Biochemist: The site on this HTH hxlR-type domain-containing protein from Streptomyces mixes two greasy tryptophans and glycine-bearing helix with several acidic side chains. How does an antibody Fv cover such a surface while satisfying its charges?

The target sequence is: MQRMADRPIAKVLDTLSRRWSIPVIYAVAEGRCRFNDLHRHLEGINHKVLIETVYRLQRDGYLDGPLTAPGGRGRTEAPPYALTGLGWQLWGLIEDIDKWSKEREQYLVRAPAEFDRLAR

The starting Fv is: VH: EVQLVESGGGLVQPGGSLRLSCAASGFTVRRVPMHWVRQAPGKGLEWVAYIFAEFNGTSYADSVKGRFTISADTSKNTAYLQMNSLRAEDTAVYYCARVLQREWGGRSYFNPFAFAYWGQGTLVTVSS VL: DIQMTQSPSSLSASVGDRVTITCRASQSRLYQLAWYQQKPGKAPKLLIYSAESLQSGVPSRFSGSRSGTDFTLTISSLQPEDFATYYCQQGNYRGSTFGQGTKVEIK

Predicted starting complex, target first:
Amino acid sequence: MQRMADRPIAKVLDTLSRRWSIPVIYAVAEGRCRFNDLHRHLEGINHKVLIETVYRLQRDGYLDGPLTAPGGRGRTEAPPYALTGLGWQLWGLIEDIDKWSKEREQYLVRAPAEFDRLAR
Amino acid sequence: EVQLVESGGGLVQPGGSLRLSCAASGFTVRRVPMHWVRQAPGKGLEWVAYIFAEFNGTSYADSVKGRFTISADTSKNTAYLQMNSLRAEDTAVYYCARVLQREWGGRSYFNPFAFAYWGQGTLVTVSS
Amino acid sequence: DIQMTQSPSSLSASVGDRVTITCRASQSRLYQLAWYQQKPGKAPKLLIYSAESLQSGVPSRFSGSRSGTDFTLTISSLQPEDFATYYCQQGNYRGSTFGQGTKVEIK
């Protein structure tokens, strides 16, 4: 029997729960393909966090690009960052979740507020 | 080197069915998103469906959902559009298209928003 | 879903003129935009991808730009072969949306 933590859904949710994973995926999907461009676009992220984020997304199979990217920026032969085929599928799921949550925003806000009122 | 050839268009009565084919060469259909785009006579472009066969990903325009099915046969390197319950408003030239793709270091990059390769189109006429 | 408002619907211009076509997207953050040229009886041809990138083999008089949700195709010096209809296009994993088209007629 496979443990719940080892199931594929848990791996996907681990990726999505990291603060900068979704913003990086969106920025690359928009066409930002160089480390410095990503850094400028993603206000508030520092270099180290961006390095770690792009590395993990590549390790997880969603992003392709320079494996040693931070030291390779500015080189004409360095590959651009790009979503893999799996990365584009994940981007689509993120868009579905966003649409689903927007359409149900009032329920998502009201349910905890109502619970908190009754539990007082 | 990349070529897409549509076939299977023709005249069909309302309520009828037709299957379009998009024979591909110069790349592997399974490995990239493939799209169908249609254009009614004198009108603009309308996206119809896509398939990303490697991941079993498909999606359809609302105007064709439930009536059209996109598929791919990797052994024939061909994408298909099965069209059922056809209506007069489905009359159009149907194009298959492939997204822009680049290769780097044995990896593929593609842009699902940029259709770099198109077939010649095949005409579907739905008329009594 | 994504809405694309393309303007103008048609225009006439002389050879050598600077021509500008605009697309406005209903949402700004998630889209790359592409521009296509289509001549009568032919399949569309990709001109610009990712809003600003020129496709291989496309003359340098074509350029794309973006300002917020406004996307612009510019032909810096219109040539006789540029008579065509132009479409913008954006999409997501659920599908794509084309603008209504702009017919460019040369005087």

Structural biologist: All structures and outcomes here are computed, not measured. Numbering runs sequentially along each chain; residues marked heavy or light are the antibody's, and the rest are the target's. Initially, heavy CDR-H2 lies against G85, L86 and Q89, while CDR-H3 reaches from D64 and the E77–A82 loop to W88 and W91. The light chain meets Y26, A29, E30, W91, G92 and D96.

Biochemist: The first round is heavy P112I, replacing a CDR-H3 proline that rests on W88. What happens?

Structural biologist: It underperforms in silico. No reliable pose emerges, so there are no new contacts to read. The proline ring may hold the loop in shape.

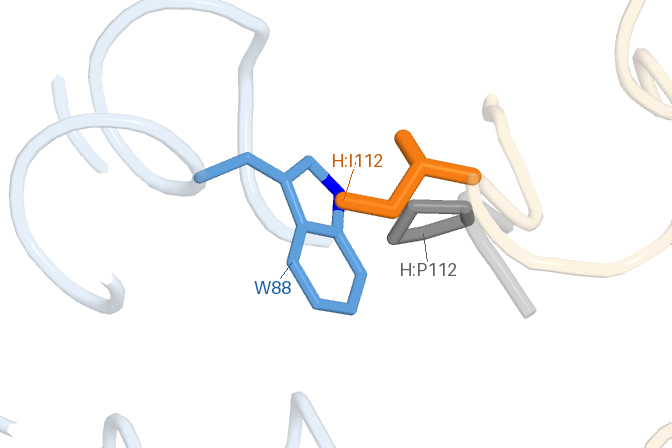
Heavy P112I near W88, with the old side chain gray, the new one orange and target residues blue. These views use one predicted model apiece and draw its polar contacts as dashes; the text goes by what most predictions agree on, which may be fewer bonds.

Biochemist: What about heavy Y50H, where the CDR-H2 tyrosine only grazes Q89?

Structural biologist: The calculation is indifferent, and the starting design remains the incumbent. Histidine makes no lasting contact, and light Q32 stops packing against A29. The tyrosine's touch probably matters little.

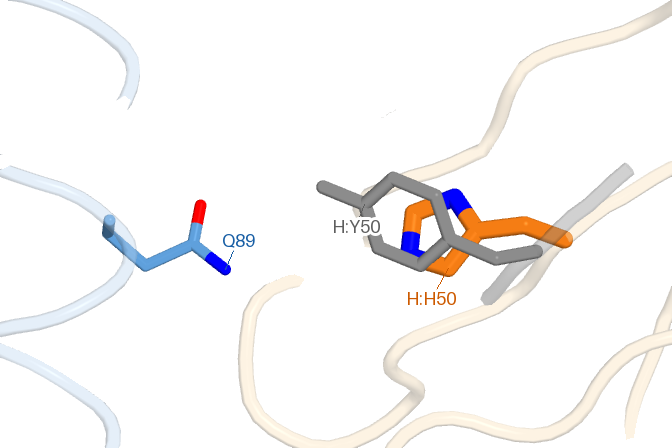
Heavy Y50H, shown with Q89.

Biochemist: Heavy G57 also brushes Q89 from CDR-H2. How does heavy G57S fare?

Structural biologist: It outperforms in silico and becomes the incumbent. Serine still only skims Q89, but light Y31 gains packing against W91, while light Q32 loses its packing against A29. The local contacts don't explain the gain; perhaps serine steadies the loop.

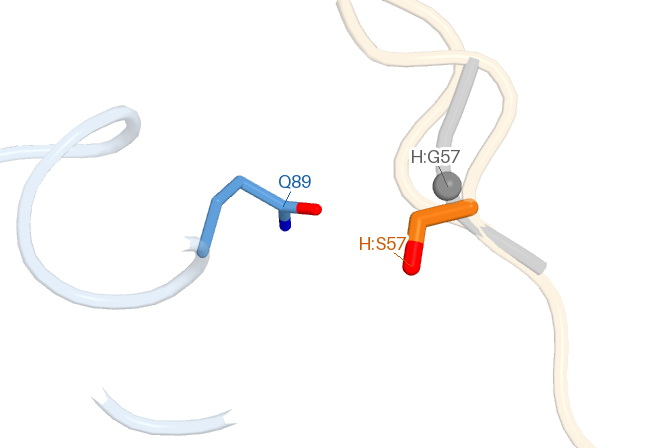
Heavy G57S, shown with Q89.

Biochemist: Next is light R29Y. This CDR-L1 arginine forms salt bridges with E95 and D98, but sits near the positive K102.

Structural biologist: The calculation disfavors it. Tyrosine packs against K102 and gives up both salt bridges. Pairing with the acids seems worth more than relieving the repulsion.

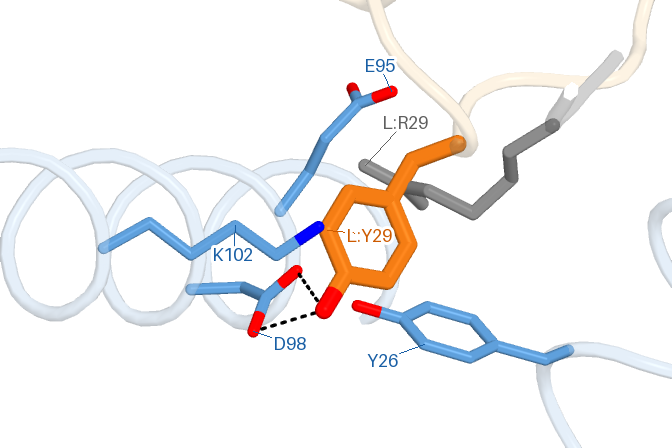
Light R29Y among Y26, E95, D98 and K102.

Biochemist: Now heavy S57R with light Y31F/R94V. The serine skims Q89, light Y31 packs against W91 and E95 and hydrogen-bonds to the latter, and light R94 in CDR-L3 has no stable partner in this incumbent.

Structural biologist: Together they underperform by a wide margin in silico. Arginine lies against Q89, phenylalanine contacts E30 and W91, valine finds no partner, and heavy F113 leaves W91. Losing the hydroxyl's bond to E95 may hurt, but the three mutations share the result.

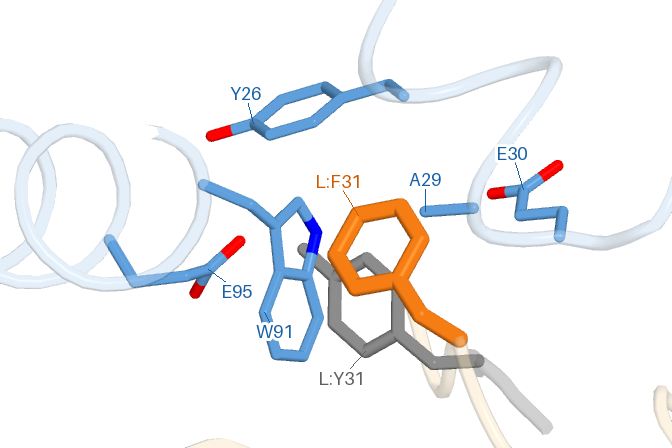
Light Y31F with Y26, A29, E30, W91 and E95.

Biochemist: And heavy P112Y with light Y31M/Y93W? The proline rests on W88, light Y31 engages W91 and E95, and light Y93 in CDR-L3 covers W91 and G92.

Structural biologist: This set is disfavored by the calculation. Heavy Y112 spreads over T84, G85 and W88, light W93 extends to D96, and they hydrogen-bond to the backbones of G85 and G92, respectively. However, methionine has no stable contact, and heavy F110 leaves W88. The additions may not repay the loss of the proline and the CDR-L1 tyrosine.

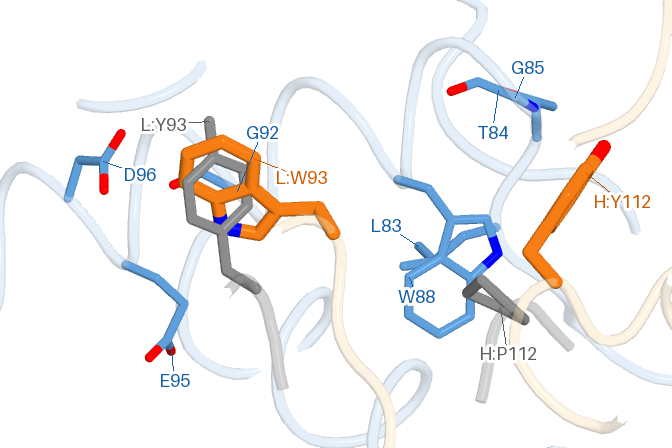
Light Y93W and heavy P112Y beside the target stretch including G85, W88, G92 and D96.

Biochemist: What does heavy S57R do alone, replacing that slight touch on Q89?

Structural biologist: It underperforms the incumbent in silico. Arginine packs against Q89, while light Y31 shifts from W91 to G31 and W88. A long side chain here may nudge the whole Fv out of position.

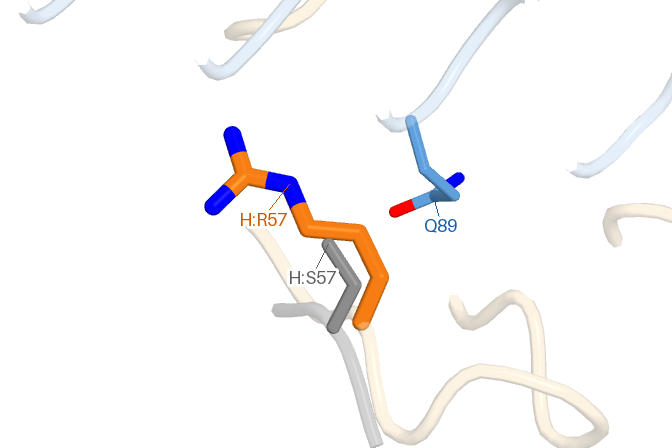
Heavy S57R beside Q89.

Biochemist: Take heavy F110M with light R29I/N92D. The CDR-H3 phenylalanine covers G85 and W88, the arginine pairs with E95 and D98, and the CDR-L3 asparagine grazes W91.

Structural biologist: The calculation favors the incumbent over this one. Methionine keeps only W88, isoleucine has no steady partner, and aspartate meets W91. Heavy Y109 gains P80, but light Y31 and light Y93 both leave W91, the latter also trading G92 for a hydrogen bond to the W88 backbone. Removing positive charge and adding negative charge plausibly suits this acidic surface poorly.

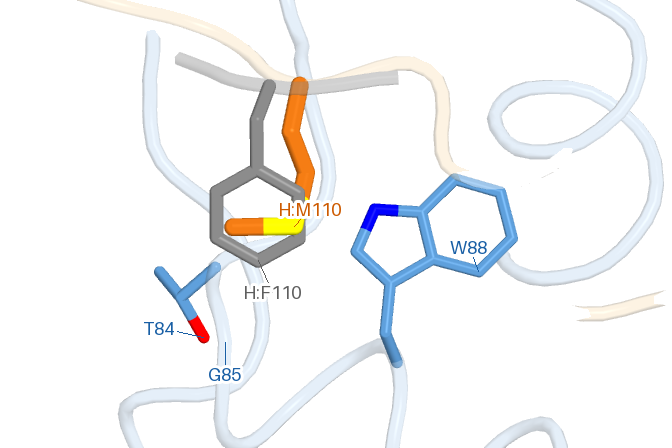
Heavy F110M with T84, G85 and W88.

Biochemist: How about heavy S57R/P112A/F113L? The serine brushes Q89, the proline contacts W88, and the phenylalanine beside it spans W88 and W91.

Structural biologist: It is strongly disfavored, and the calculation settles on no dependable pose. The arginine is already costly alone, and trimming both residues that meet W88 may compound that.

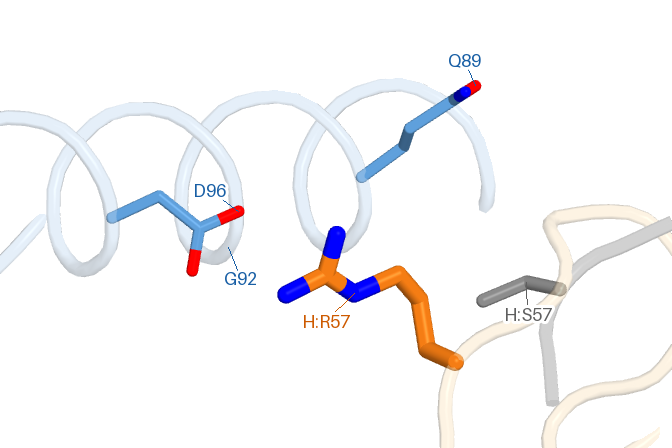
Heavy S57R, shown with Q89, G92 and D96.

Biochemist: Then heavy F52W with light Y93A/S96F. The CDR-H2 phenylalanine sits on G85, the tyrosine covers W91 and G92, and the CDR-L3 serine has no regular contact.

Structural biologist: The trio outperforms in silico, giving a new incumbent. Tryptophan spans G85 and W88, while heavy F110 loses its packing there against W88. Alanine fits against W91 and E95, and light F96 has no steady target contact. Glycine leaves room for a broad ring, and alanine may let CDR-L3 approach more closely, though no single mutation can take the credit.

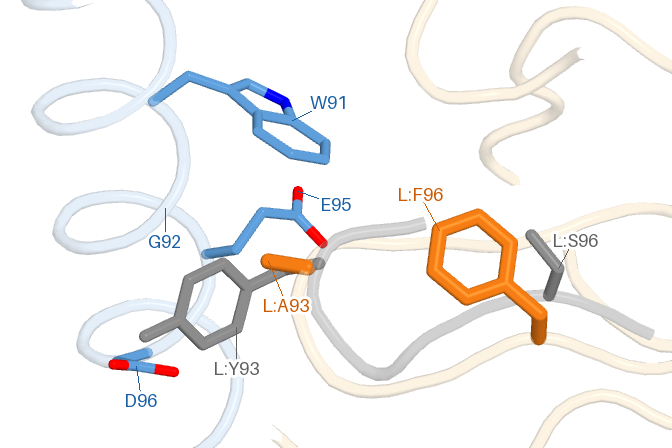
Light Y93A and light S96F with W91, G92, E95 and D96.

Biochemist: Consider heavy Q101V with light N92F/A93Y. The CDR-H3 glutamine has no stable partner, the asparagine grazes W91 and E95, and the alanine packs against both.

Structural biologist: In silico, that underperforms. Valine finds no partner, phenylalanine merely brushes W91, and the restored tyrosine packs only against G92. Light Y31 loses A29 and its hydrogen bond to W91. Bulk in CDR-L3 may displace neighboring CDR-L1.

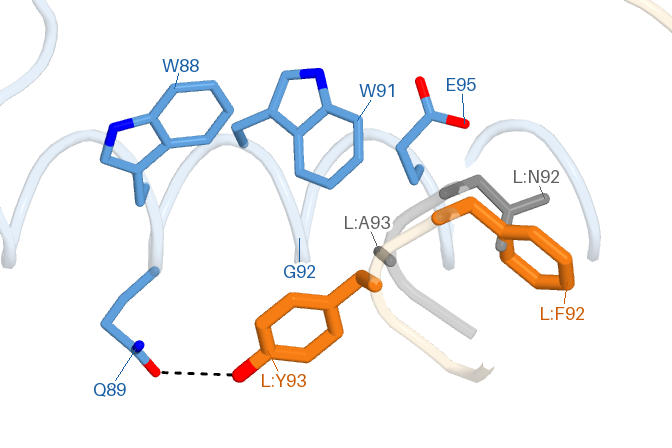
Light A93Y and light N92F with W88, Q89, W91, G92 and E95.

Biochemist: Light Q32 in CDR-L1 hydrogen-bonds to the A29 backbone and packs against E30 and G31. What comes of light Q32A?

Structural biologist: The calculation disfavors it heavily. Alanine retains only E30. Heavy F113 picks up A29, but light R29 leaves Y26, light Y31 leaves A29, and light A93 leaves E95. The glutamine's amide probably anchors this side of the interface.

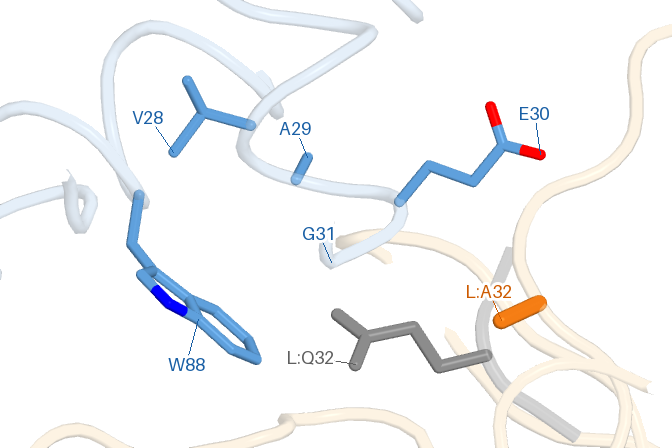
Light Q32A with V28, A29, E30, G31 and W88.

Biochemist: Now heavy R31K/S108I with light G95T, in CDR-H1, CDR-H3 and CDR-L3. None of the old residues holds a steady target contact.

Structural biologist: This combination is favored by the calculation and takes over as incumbent. The new side chains make no steady contact either, but the backbone of light A93 gains a hydrogen bond to E95. The effect seems indirect, perhaps through loop shape, and cannot be assigned to one mutation.

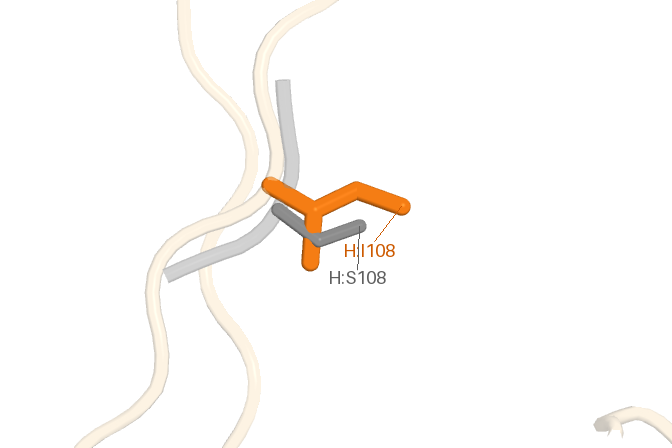
Heavy S108I, with no target residue close enough to draw.

Biochemist: And light Y31V? The tyrosine now contacts Y26, A29, E30, W91 and E95, hydrogen-bonding to the last two.

Structural biologist: Valine underperforms in silico. It reaches only E30, and the bond from light A93 to E95 disappears. Tyrosine apparently bridges the two helices with both ring and hydroxyl, a pairing that phenylalanine and methionine also lack.

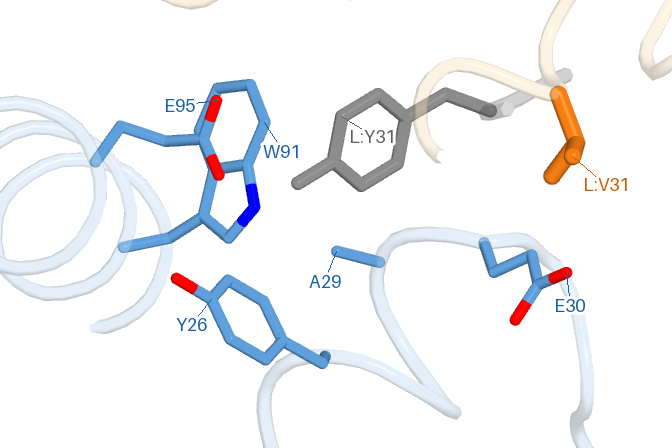
Light Y31V with Y26, A29, E30, W91 and E95.

Biochemist: What of heavy F110T/P112L with light R94Y? The phenylalanine just brushes W88, the proline packs against it, and the arginine now forms a salt bridge with D96.

Structural biologist: They fall far behind the incumbent in silico. The threonine backbone hydrogen-bonds to W88, leucine contacts W88 and W91, and tyrosine covers W91 and G92 while bonding to the W88 backbone. Heavy Y109 adds a bond to the P80 backbone. Yet the salt bridge goes, light Y31 loses its bond to W91, and light A93 loses W91 and its bond to E95. The new contacts seem to displace more useful ones.

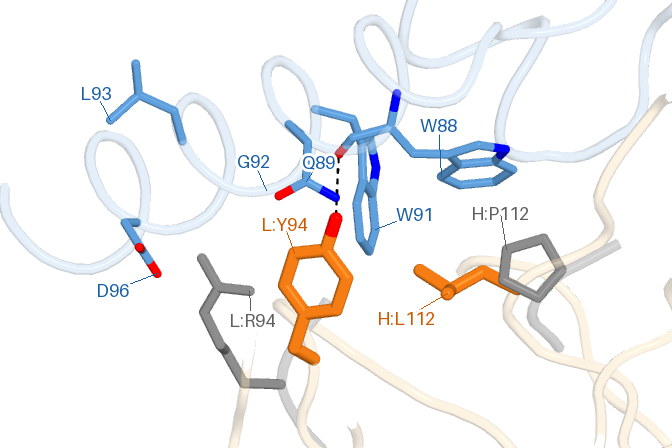
Light R94Y and heavy P112L with W88, Q89, W91, G92, L93 and D96.

Biochemist: Which design comes out best overall?

Structural biologist: The one carrying heavy R31K/F52W/G57S/S108I and light Y93A/G95T/S96F. It far outperforms the start in silico, with a confidently predicted interface.

Its sequence is: VH: EVQLVESGGGLVQPGGSLRLSCAASGFTVRKVPMHWVRQAPGKGLEWVAYIWAEFNSTSYADSVKGRFTISADTSKNTAYLQMNSLRAEDTAVYYCARVLQREWGGRIYFNPFAFAYWGQGTLVTVSS VL: DIQMTQSPSSLSASVGDRVTITCRASQSRLYQLAWYQQKPGKAPKLLIYSAESLQSGVPSRFSGSRSGTDFTLTISSLQPEDFATYYCQQGNARTFTFGQGTKVEIK

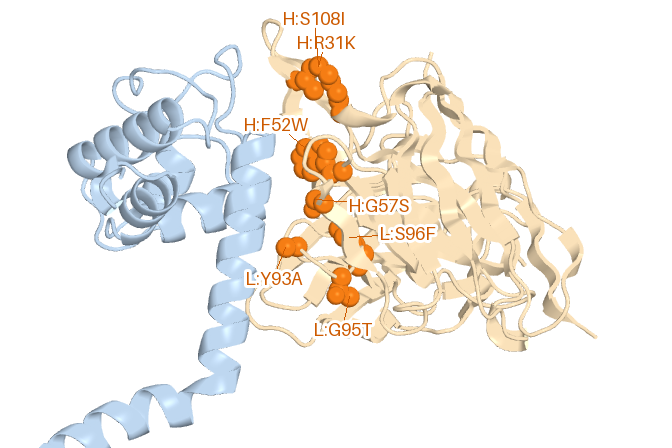
The whole final complex, with the target pale blue, the binder pale orange and side chains differing from the start as orange spheres.

Biochemist: So what does this target want from a binder?

Structural biologist: The predictions favor rings against the G85–W91 surface: heavy W52, F55, P112 and F113. Heavy W104, R107 and Y109 cover D64 and the E77–A82 loop, though no round tests them. On the light chain, they favor Y31 bonding to W91 and E95, and Q32 holding the A29 backbone. Arginines suit the acidic rim, with light R29 ending up paired to E30 and light R94 to D96. Small residues appear suitable at heavy 57 and, on evidence from combined mutations, light 93.

The predictions argue against shortening light Y31 or Q32, removing the charge of light R29, putting arginine at heavy 57, or replacing heavy P112. Extra contacts are not favored when they cost the light chain its modelled hold on A29, W91 and E95.